User: An arginine on one of the target's strands sits between two aspartates of my nanobody. The target is a GP-PDE domain-containing protein from unclassified Candidatus Omnitrophota, possibly just one domain of it.

Target sequence: MVELDVQVTLDGRLVIFHDKRLERTTDGRGVLTHTRYADAARLDAGGWFHPRFSGERILLVSQALRRIPPRMGVNLELKRTAAPRPLIRRLLRLLRHVPKQRRILLSSFDPGLIRLAASSRRPRALICRAQPDRSLRQAIRLGCAAWHPFHTLVTPRRVAAAHAAGLRVHAWTVDEVRAARRLTRMGVDGIFTNDPARLARISR

Starting nanobody: QVQLVESGGGLVQVGGSLRLSCVVSGSVDDIYYIGWYRQAPGKRREMVADIDSFGTILYAGSVKGRFTISRDNAKKTSYLQMNNVKPEDTGVYYCRLYYDKHYWGQGTQVTVSS

Predicted starting complex, target first:
């Protein structure tokens, strides 16, 4: 399964983009949610990484889904946004045209976005960076299929509590073998890794 | 609307076998995962086995090699084959599925006697 960072433009288009602002990873300036898609689509999103990738563009979620093999699962991470309702409205519209056999997971740090996404009828996951016991209770109340804690927040007790409520536990971000083995012994159901080369080889 | 009905529970001797069934009724065509949980007296409910829509199967360490989960999508049914049962396998076994939220069955009692 591959993970895509999802944001919404000023005019309500769903794009793949990690940061709130354009400056770090494009030649543009400003806040993505205050940028029209036509303007965002002209930006160079590759040159920041290496000059040979100059000319790479910010993709629509729909474009990214067409490029991903149909059998590959996709985790759409809904980024925190000042425009939660426009994001969810466009997401629901997009998902009506995606076959149910296409394995889509919706995740977010924002429990409000997870709540709004309930009508998609896709599995949902709450991502946790802090306050793990509160976050797990929220994931249960929201009807999430999974709980995605930062790996240092994982304990055997919390895994057992998640499993007792029927949730799977996926820890992030795990790049060391020792940490992955320790988490697996605790009963963690999956891990996320931040290795770009591994993303091309990993089917999750 | 969505209902889960477990069957196949009962008495079984140590080392014996038992097959549990869970039939799903209602309009459910996108089950994310379906599985079996159990609760012994005075203990927390625990996962026994689970299978997702990708065919990924999870087993609790205590049942690996002895229990087998399967599903028949046409019949909307999940099975738990319990082999070489132990006294610690005694408890109420619940079917659970995830469609848009978690749905739980009423449970079926399994009692392992020596």
């Amino acid at each position: 399964m591959v993970e895509l960072d999802v944001q919404v433009t000023l005019d309500g288009r769903l794009v793949i983009f990690h940061d709130k602002r354009l400056e770090r990873t494009t030649d543009g300036r400003g806040v993505l949610t205050h940028t029209r898609y036509a303007d965002a689509a002209r930006l160079d999103a590759g040159g920041w990484f290496h000059p040979r990738f100059s000319g790479e563009r910010i993709l629509l979620v729909s474009q990214a889904l067409r490029r991903i093999p149909p059998r590959m699962g996709v985790n759409l991470e809904l980024k925190r946004t000042a425009a939660p309702r426009p994001l969810i409205r466009r997401l629901l519209r997009l998902l009506r045209h995606v076959p149910k056999q296409r394995r889509i997971l919706l995740s977010s740090f924002d429990p409000g976005l997870i709540r709004l996404a309930a009508s998609s009828r896709r599995p949902r996951a709450l991502i946790c960076r802090a306050q793990p016991d509160r976050s797990l209770r929220q994931a249960i109340r929201l009807g999430c299929a999974a709980w995605h804690p930062f790996h240092t927040l994982v304990t055997p007790r919390r895994v057992a509590a998640a499993h007792a409520a029927g949730l799977r536990v996926h820890a992030w971000t795990v790049d060391e073998v020792r940490a992955a083995r320790r988490l697996t012994r605790m009963g963690v159901d999956g891990i996320f890794t931040n290795d770009p080369a591994r993303l091309a080889r990993i089917s999750r | 609307q969505v209902q889960l009905v477990e069957s196949g529970g009962g008495l079984v001797q140590v080392g014996g076998s038992l097959r549990l069934s869970c039939v799903v009724s209602g309009s459910v065509d996108d089950i994310y995962y379906i599985g079996w949980y159990r609760q012994a007296p005075g203990k927390r409910r625990e996962m026994v086995a689970d299978i997702d829509s990708f065919g990924t199967i999870l087993y609790a360490g205590s049942v690996k090699g002895r229990f087998t989960i399967s599903r028949d999508n046409a019949k909307k049914t999940s099975y738990l084959q319990m082999n070489n049962v132990k006294p610690e396998d005694t408890g109420v076994y619940y079917c659970r599925l995830y469609y848009d939220k978690h749905y739980w069955g009423q449970g079926t009692q399994v009692t392992v006697s020596s």

What surrounds that arginine?

Model: It is target Arg168, which forms salt bridges with binder Asp50 and Asp52, numbering sequentially along each chain. Around it lie loops carrying Lys100, Arg103, Arg121 and Pro123, and a helix bearing Ala164 and Ala165. All structures and outcomes here are model predictions, so experiments might disagree. Each variant is compared with the reference, the best design so far.

User: Binder Leu58 touches target Arg168 and Asp189, and binder Arg96 hydrogen-bonds to the target's Gly166 backbone. Binder Tyr98 rests on target Pro123, Cys144 and Ala145 and bonds to the Gly143 backbone. What's the likely effect of Leu58 to Ile, Arg96 to Lys and Tyr98 to Thr together?

Model: Likely a large loss in binding. No reliable complex emerges, and the edits can't be judged separately.

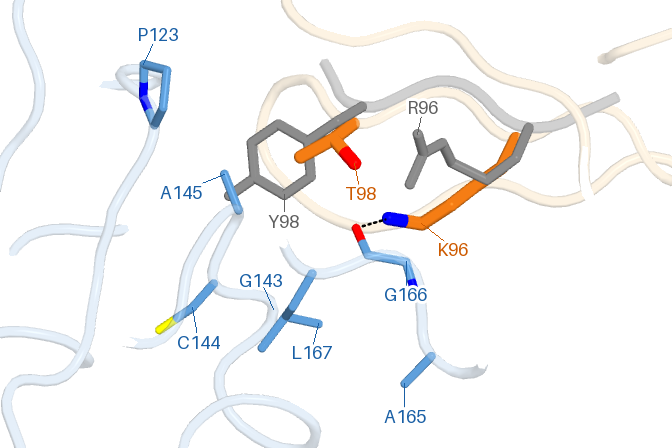
Tyr98 to Thr and Arg96 to Lys near target Pro123, Gly143 and Gly166, with old side chains gray, new ones orange and target residues blue. Throughout, dashed lines are the polar contacts of just the one model drawn; some don't hold up in repeat predictions, and the text doesn't count them.

User: Phe54 in CDR2 lies against target Arg103. Before I order Phe54 to Tyr, does it hurt binding?

Model: No, it's predicted to be essentially neutral. Tyrosine keeps the contact and adds a hydrogen bond to the Arg103 backbone, to no evident benefit. The reference stays.

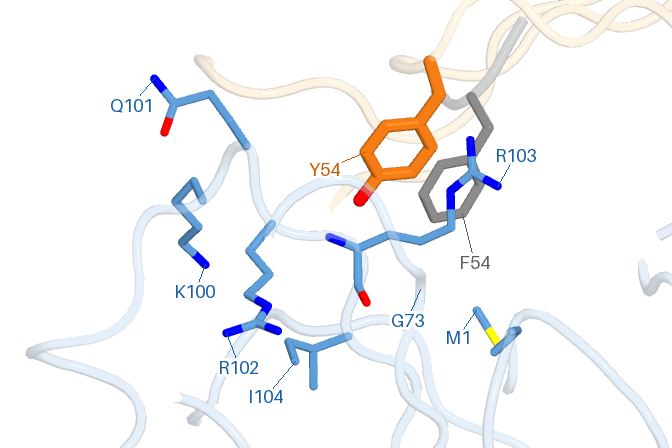
Phe54 to Tyr beside target Gln101, Arg102 and Arg103.

User: Tyr99 in CDR3 just grazes target Arg121. Does Tyr99 to Asp impair binding?

Model: Yes, predicted binding is impaired, and the binder's placement becomes uncertain. So faint an original contact doesn't explain the loss.

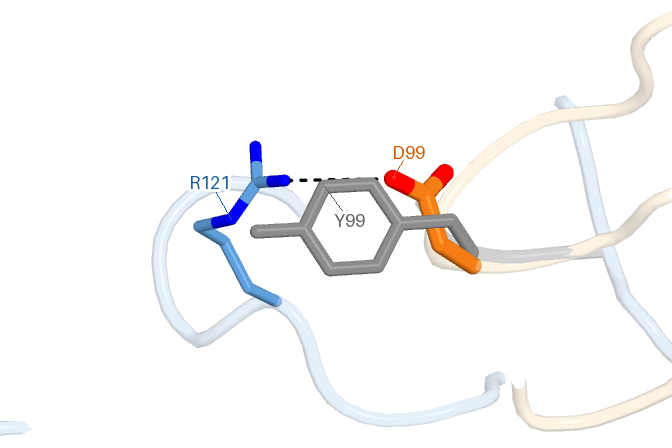
Tyr99 to Asp near target Arg121.

User: Next door, binder Asp100 hydrogen-bonds to target Arg124 through its own backbone. What should I expect from Asp100 to Gly?

Model: Likely a large gain in binding, making this the reference. The Arg124 bond remains, Gly100 adds a backbone-to-backbone bond with target Arg121, and binder Tyr33 reaches Pro123. Glycine's flexibility probably lets CDR3 settle closer.

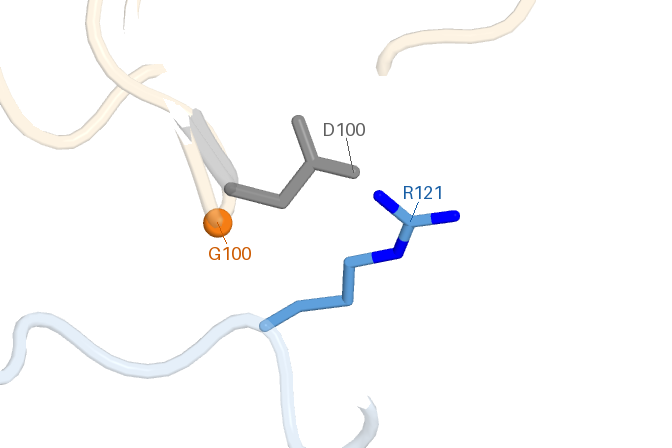
Asp100 to Gly beside target Arg121.

User: Binder Tyr98 still covers target Pro123, Cys144 and Ala145 and bonds to Gly143. Before I order Tyr98 to Val, would binding suffer?

Model: Yes, predicted binding suffers badly, with no dependable docking. Valine is presumably too short to cover that patch, and it has no hydroxyl to offer the backbone.

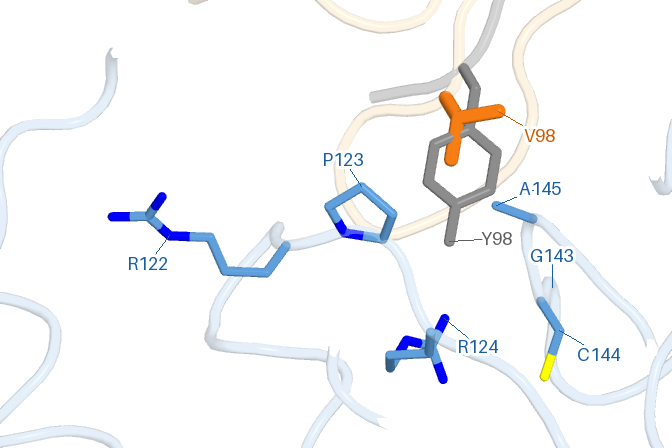
Tyr98 to Val among target Pro123, Gly143, Cys144 and Ala145.

User: Asp50 in CDR2 forms a salt bridge with target Arg168. Does Asp50 to Leu impair binding?

Model: Yes, modelled binding is weaker. Leucine only brushes Arg168, and binder Asp30 and Tyr32 lose packing contacts. The likely cause is that a hydrocarbon side chain can't balance the arginine's charge.

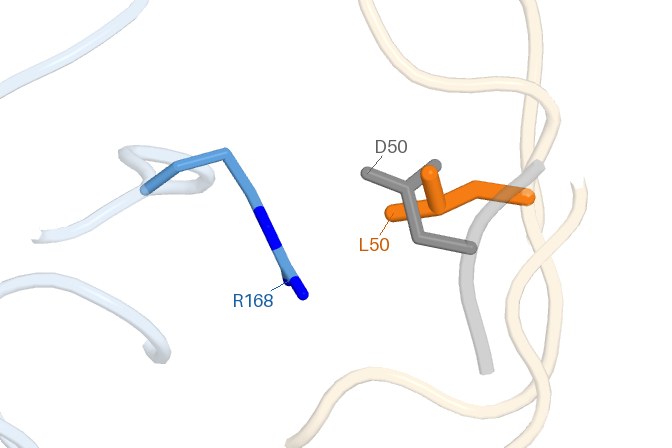
Asp50 to Leu beside target Arg168.

User: Asp30 in CDR1 touches target Lys100 and forms a salt bridge with it. What's the likely effect of Asp30 to Phe?

Model: Likely a gain in binding, and this becomes the reference. The ring lies against target Lys100 and Gln101, while binder Tyr32 picks up Arg121. Covering the stems of those long side chains may be worth more than the charge pair.

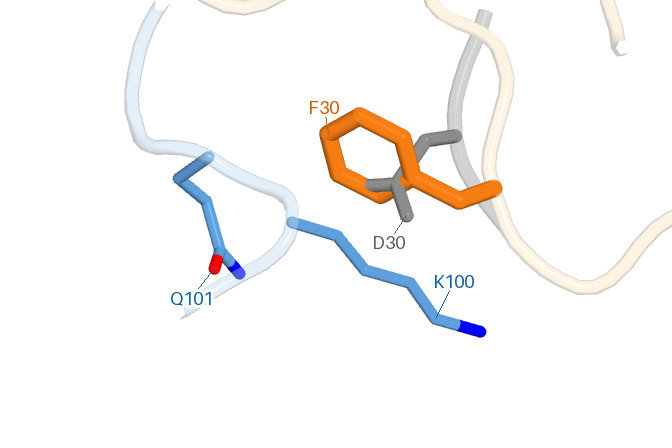
Asp30 to Phe beside target Lys100 and Gln101.

User: Binder Tyr99 now rests against target Arg121. Before Tyr99 to Asp goes on the order sheet in this background, does it hurt?

Model: No, here it's predicted to be about neutral, so the reference stays. Asp99 forms a salt bridge with Arg121, but binder Gly100 loses its backbone bond to that residue, perhaps an even trade.

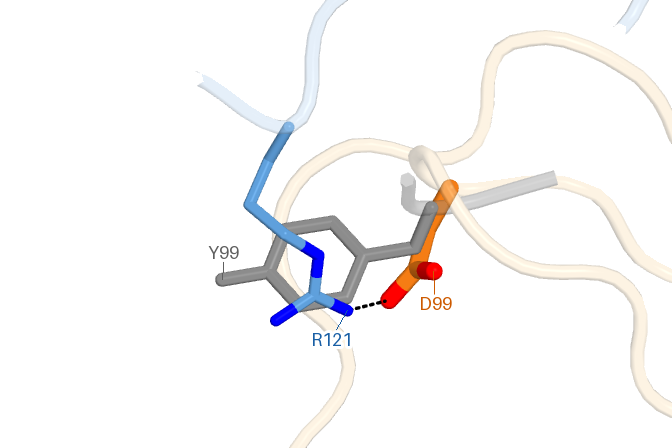
Tyr99 to Asp next to target Arg121.

User: Binder Arg96 bonds to target Gly166, Tyr98 covers the Pro123 patch, and Tyr99 touches Arg121. Do Arg96 to Lys, Tyr98 to Ala and Tyr99 to His together impair binding?

Model: Yes, predicted binding is severely impaired, and no trustworthy arrangement appears. Losing Tyr98 could suffice, given the valine result, but the other edits may contribute.

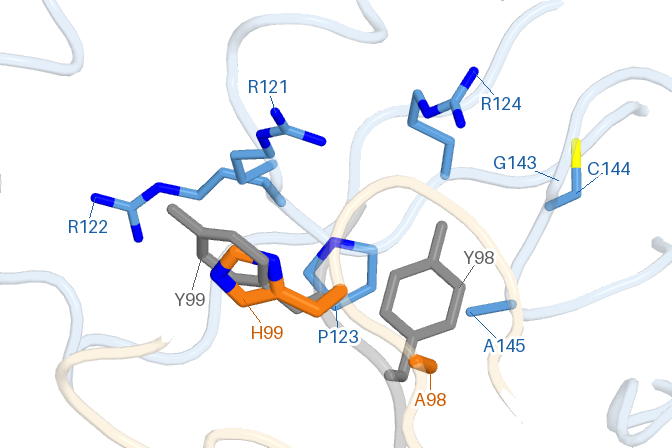
Tyr98 to Ala and Tyr99 to His, laid onto the reference pose near target Arg121, Pro123 and Ala145.

User: Ser53 in CDR2 has no lasting contact with the target. What would Ser53 to Thr do?

Model: Likely cause a large loss in binding, with the placement left unresolved. The contacts don't explain it. The extra methyl might disturb the loop's shape, but that is a guess.

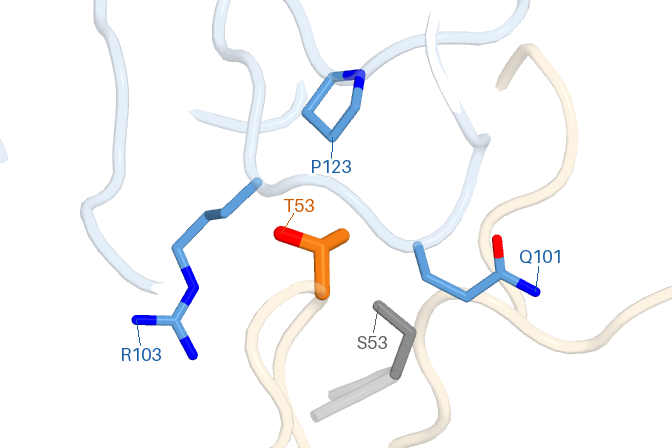
Ser53 to Thr, laid onto the reference pose near target Gln101, Arg103 and Pro123.

User: Binder Phe30 touches target Lys100 and Gln101, Phe54 lies along Gln101 to Arg103, and Tyr99 meets Arg121. Before I order Phe30 to Pro, Phe54 to Tyr and Tyr99 to Phe together, do they hurt?

Model: No, they're predicted to help, and all three enter the reference. Pro30 and Phe99 keep the earlier contacts. Tyr54 hydrogen-bonds to the backbones of target Pro70, Gln101 and Arg103 and touches Arg71, while binder Tyr32 gains a bond to the Lys100 backbone. Those bonds may matter, but Phe54 to Tyr alone was neutral earlier, so no single edit gets the credit.

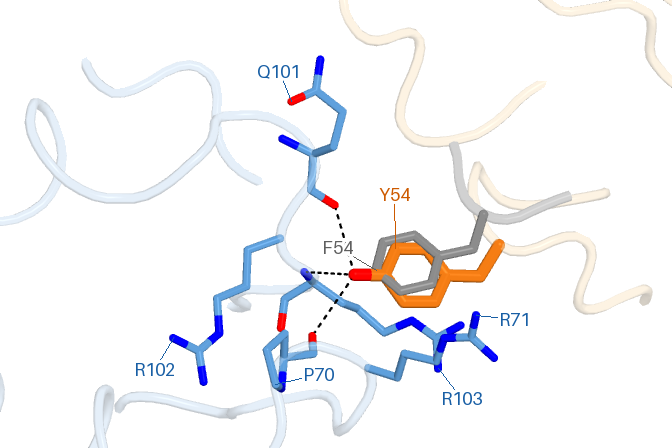
Phe54 to Tyr among target Pro70, Arg71, Gln101 and Arg103.

User: Binder Phe99 leans on target Arg121. Does Phe99 to Asp impair binding?

Model: Yes, predicted binding drops. The salt bridge to Arg121 forms, but binder Tyr32 swaps its Lys100 backbone bond for one to Arg121, and Tyr33 loses Pro123 and Ala145. The charge pair seems to come at the cost of neighbouring contacts.

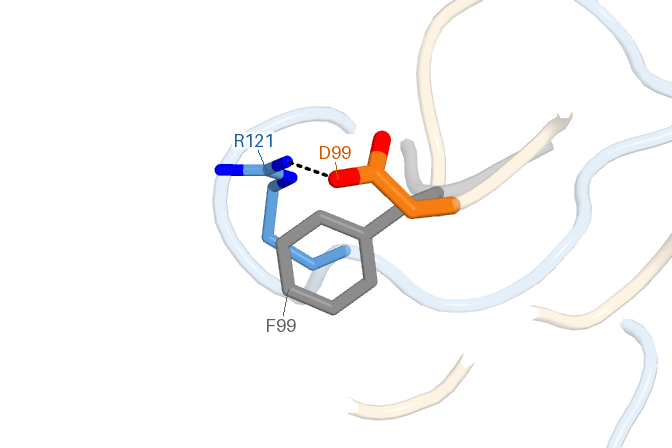
Phe99 to Asp beside target Arg121.

User: Binder Tyr32 bonds to target Lys100 and touches Arg122 and Pro123, Asp50 pairs with Arg168, and Tyr98 covers its usual patch. What's the likely effect of Tyr32 to Phe, Asp50 to Gly and Tyr98 to Ala?

Model: Likely a large loss in binding. The nanobody docks differently, with Phe32 on target Ala83 through Pro86, Ala98 on Leu10 and Gly50 skimming His34. Removing several polar contacts at once probably leaves too little holding it at the original site.

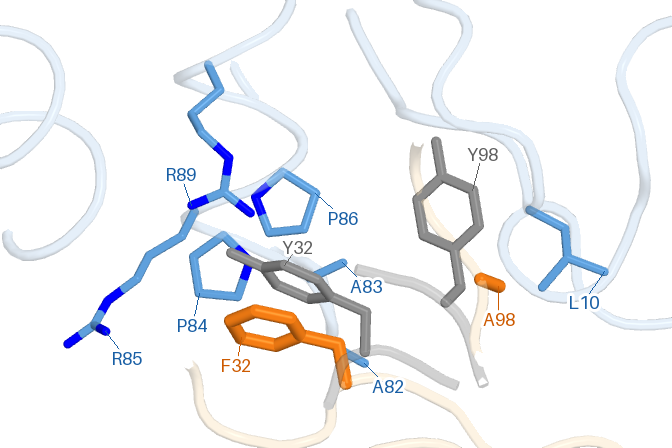
Tyr32 to Phe and Tyr98 to Ala near target Leu10 and Ala83 through Pro86, with the old binder laid onto the variant's pose.

User: Tyr33 in CDR1 touches target Pro123, Ala145 and Arg168. Before I order Tyr33 to Thr, would it hurt?

Model: Yes, binding is expected to suffer. Threonine makes no persistent contact, and binder Pro30 and Tyr32 lose their hold on Lys100. The ring apparently spans a gap that a short side chain can't.

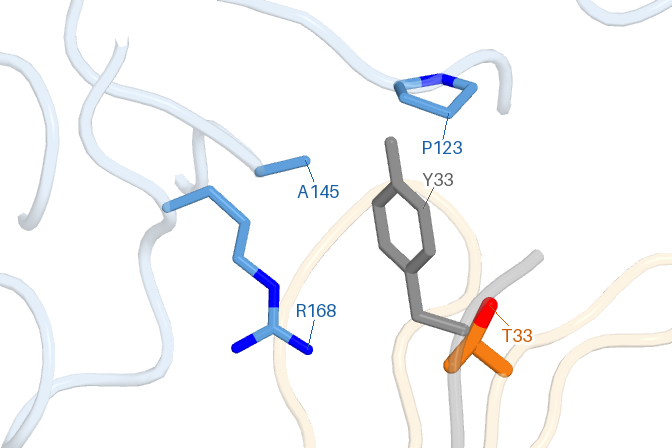
Tyr33 to Thr near target Pro123, Ala145 and Arg168.

User: Binder Tyr54 bonds to the backbones of target Pro70, Gln101 and Arg103 and lies against Arg71. Does Tyr54 to Asp impair binding?

Model: Yes, heavily, according to the prediction. Aspartate forms a salt bridge with Arg103 but gives up the backbone bonds and the contacts with Arg71 and Gln101. Since phenylalanine also serves here, the ring's bulk is probably much of what's missing.

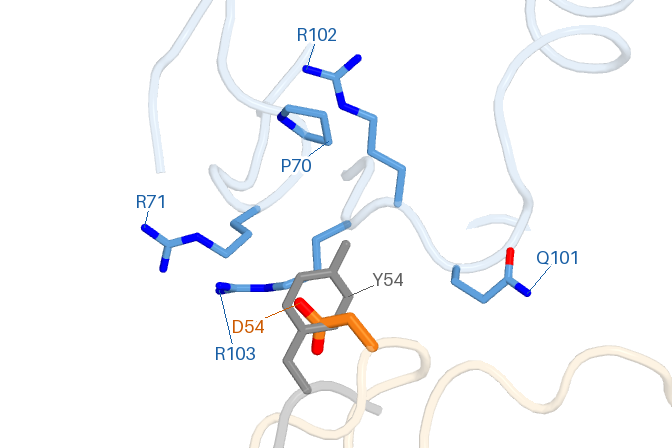
Tyr54 to Asp among target Pro70, Arg71, Gln101 and Arg103.

User: Binder Tyr32 bonds to the target's Lys100 backbone and rests on Arg122 and Pro123. What's the likely effect of Tyr32 to Ile alone?

Model: Likely a large loss in binding. Isoleucine keeps only Pro123, and binder Asp52 loses the salt bridge it now makes with target Arg103. Tyrosine's length and hydroxyl seem to link the two target loops.

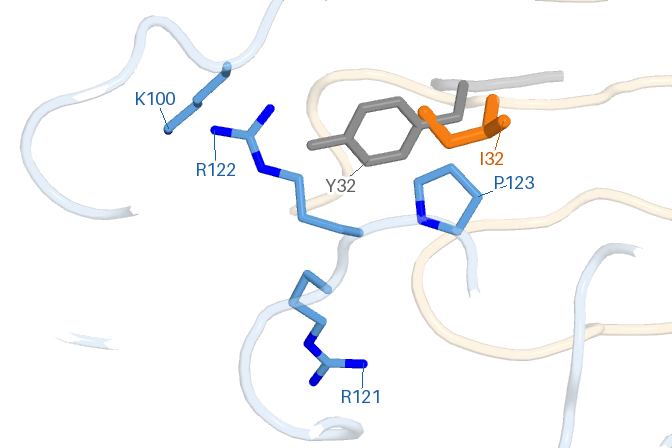
Tyr32 to Ile near target Lys100, Arg122 and Pro123.

User: Binder Pro30 touches target Lys100 and Gln101, Leu58 touches Arg168 and Asp189, and Phe99 meets Arg121. Before I order Pro30 to Tyr, Leu58 to Ile and Phe99 to Asp together, do they hurt?

Model: No, the set is predicted to be essentially neutral, leaving the reference unchanged. Tyr30 keeps both contacts, Ile58 keeps only Arg168, Asp99 pairs with Arg121, and binder Asp29 gains a salt bridge to Lys100. Phe99 to Asp alone was unfavorable, so the other edits may compensate.

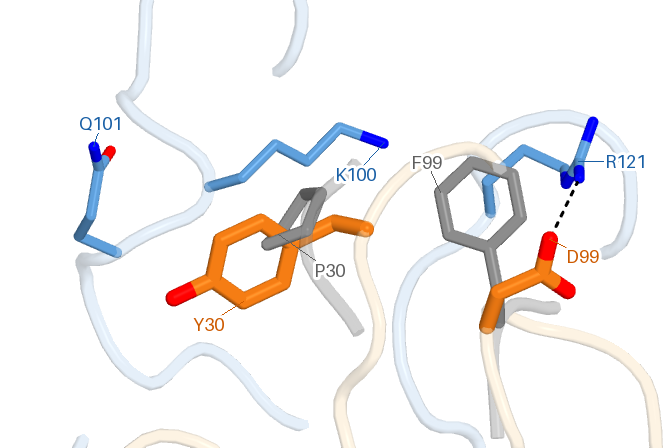
Pro30 to Tyr and Phe99 to Asp beside target Lys100, Gln101 and Arg121.

User: Binder Tyr98 sits on target Pro123, Cys144 and Ala145, bonded to Gly143. Does Tyr98 to Ile impair binding?

Model: Yes, predicted binding falls sharply, and no convincing complex forms. As with valine, being hydrophobic seems insufficient without tyrosine's ring and hydroxyl.

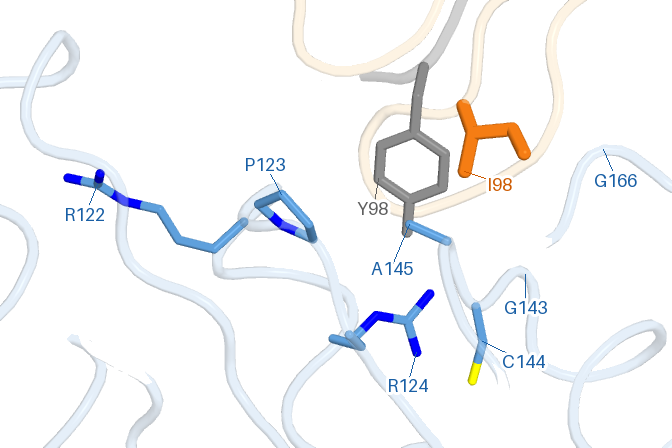
Tyr98 to Ile among target Pro123, Gly143, Cys144 and Ala145.

User: Which design comes out best overall?

Model: The one carrying Asp30 to Pro, Phe54 to Tyr, Tyr99 to Phe and Asp100 to Gly. It is predicted to bind far better than the start, with a confidently modelled interface.

Final sequence: QVQLVESGGGLVQVGGSLRLSCVVSGSVDPIYYIGWYRQAPGKRREMVADIDSYGTILYAGSVKGRFTISRDNAKKTSYLQMNNVKPEDTGVYYCRLYFGKHYWGQGTQVTVSS

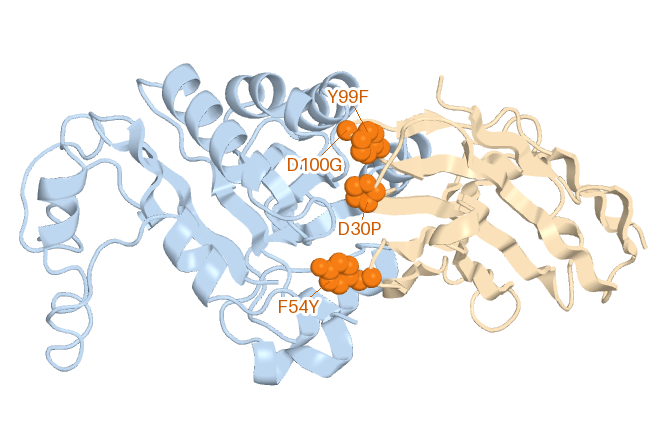
The whole final complex, with the target pale blue, the binder pale orange and side chains that differ from the start as orange spheres.

User: What does this target want from a binder?

Model: The predictions favor aromatic rings and hydrogen bonds to the target's backbone. Binder Tyr98 covers the Pro123 to Ala145 patch, and every variant replacing it fares far worse. Tyr32 links target Lys100 with Pro123, Tyr33 spans Pro123 and Arg168, and an aromatic at binder position 54 lies along Gln101 and Arg103.

They also favor glycine at binder position 100, aspartate at 50 facing target Arg168, and serine at 53. Position 30 accepts proline or an aromatic against target Lys100 and Gln101, and 99 suits a ring against Arg121. Framework residues Tyr37, Arg44, Arg45 and Trp104 meet the target's helix and the adjoining Gly166, though no edit tests them.

They disfavor shrinking the central tyrosines, and adding acid simply because the target is rich in arginine and lysine. Aspartate at binder position 30, 54 or 99 can form a salt bridge, yet in no variant is it predicted to beat a ring there.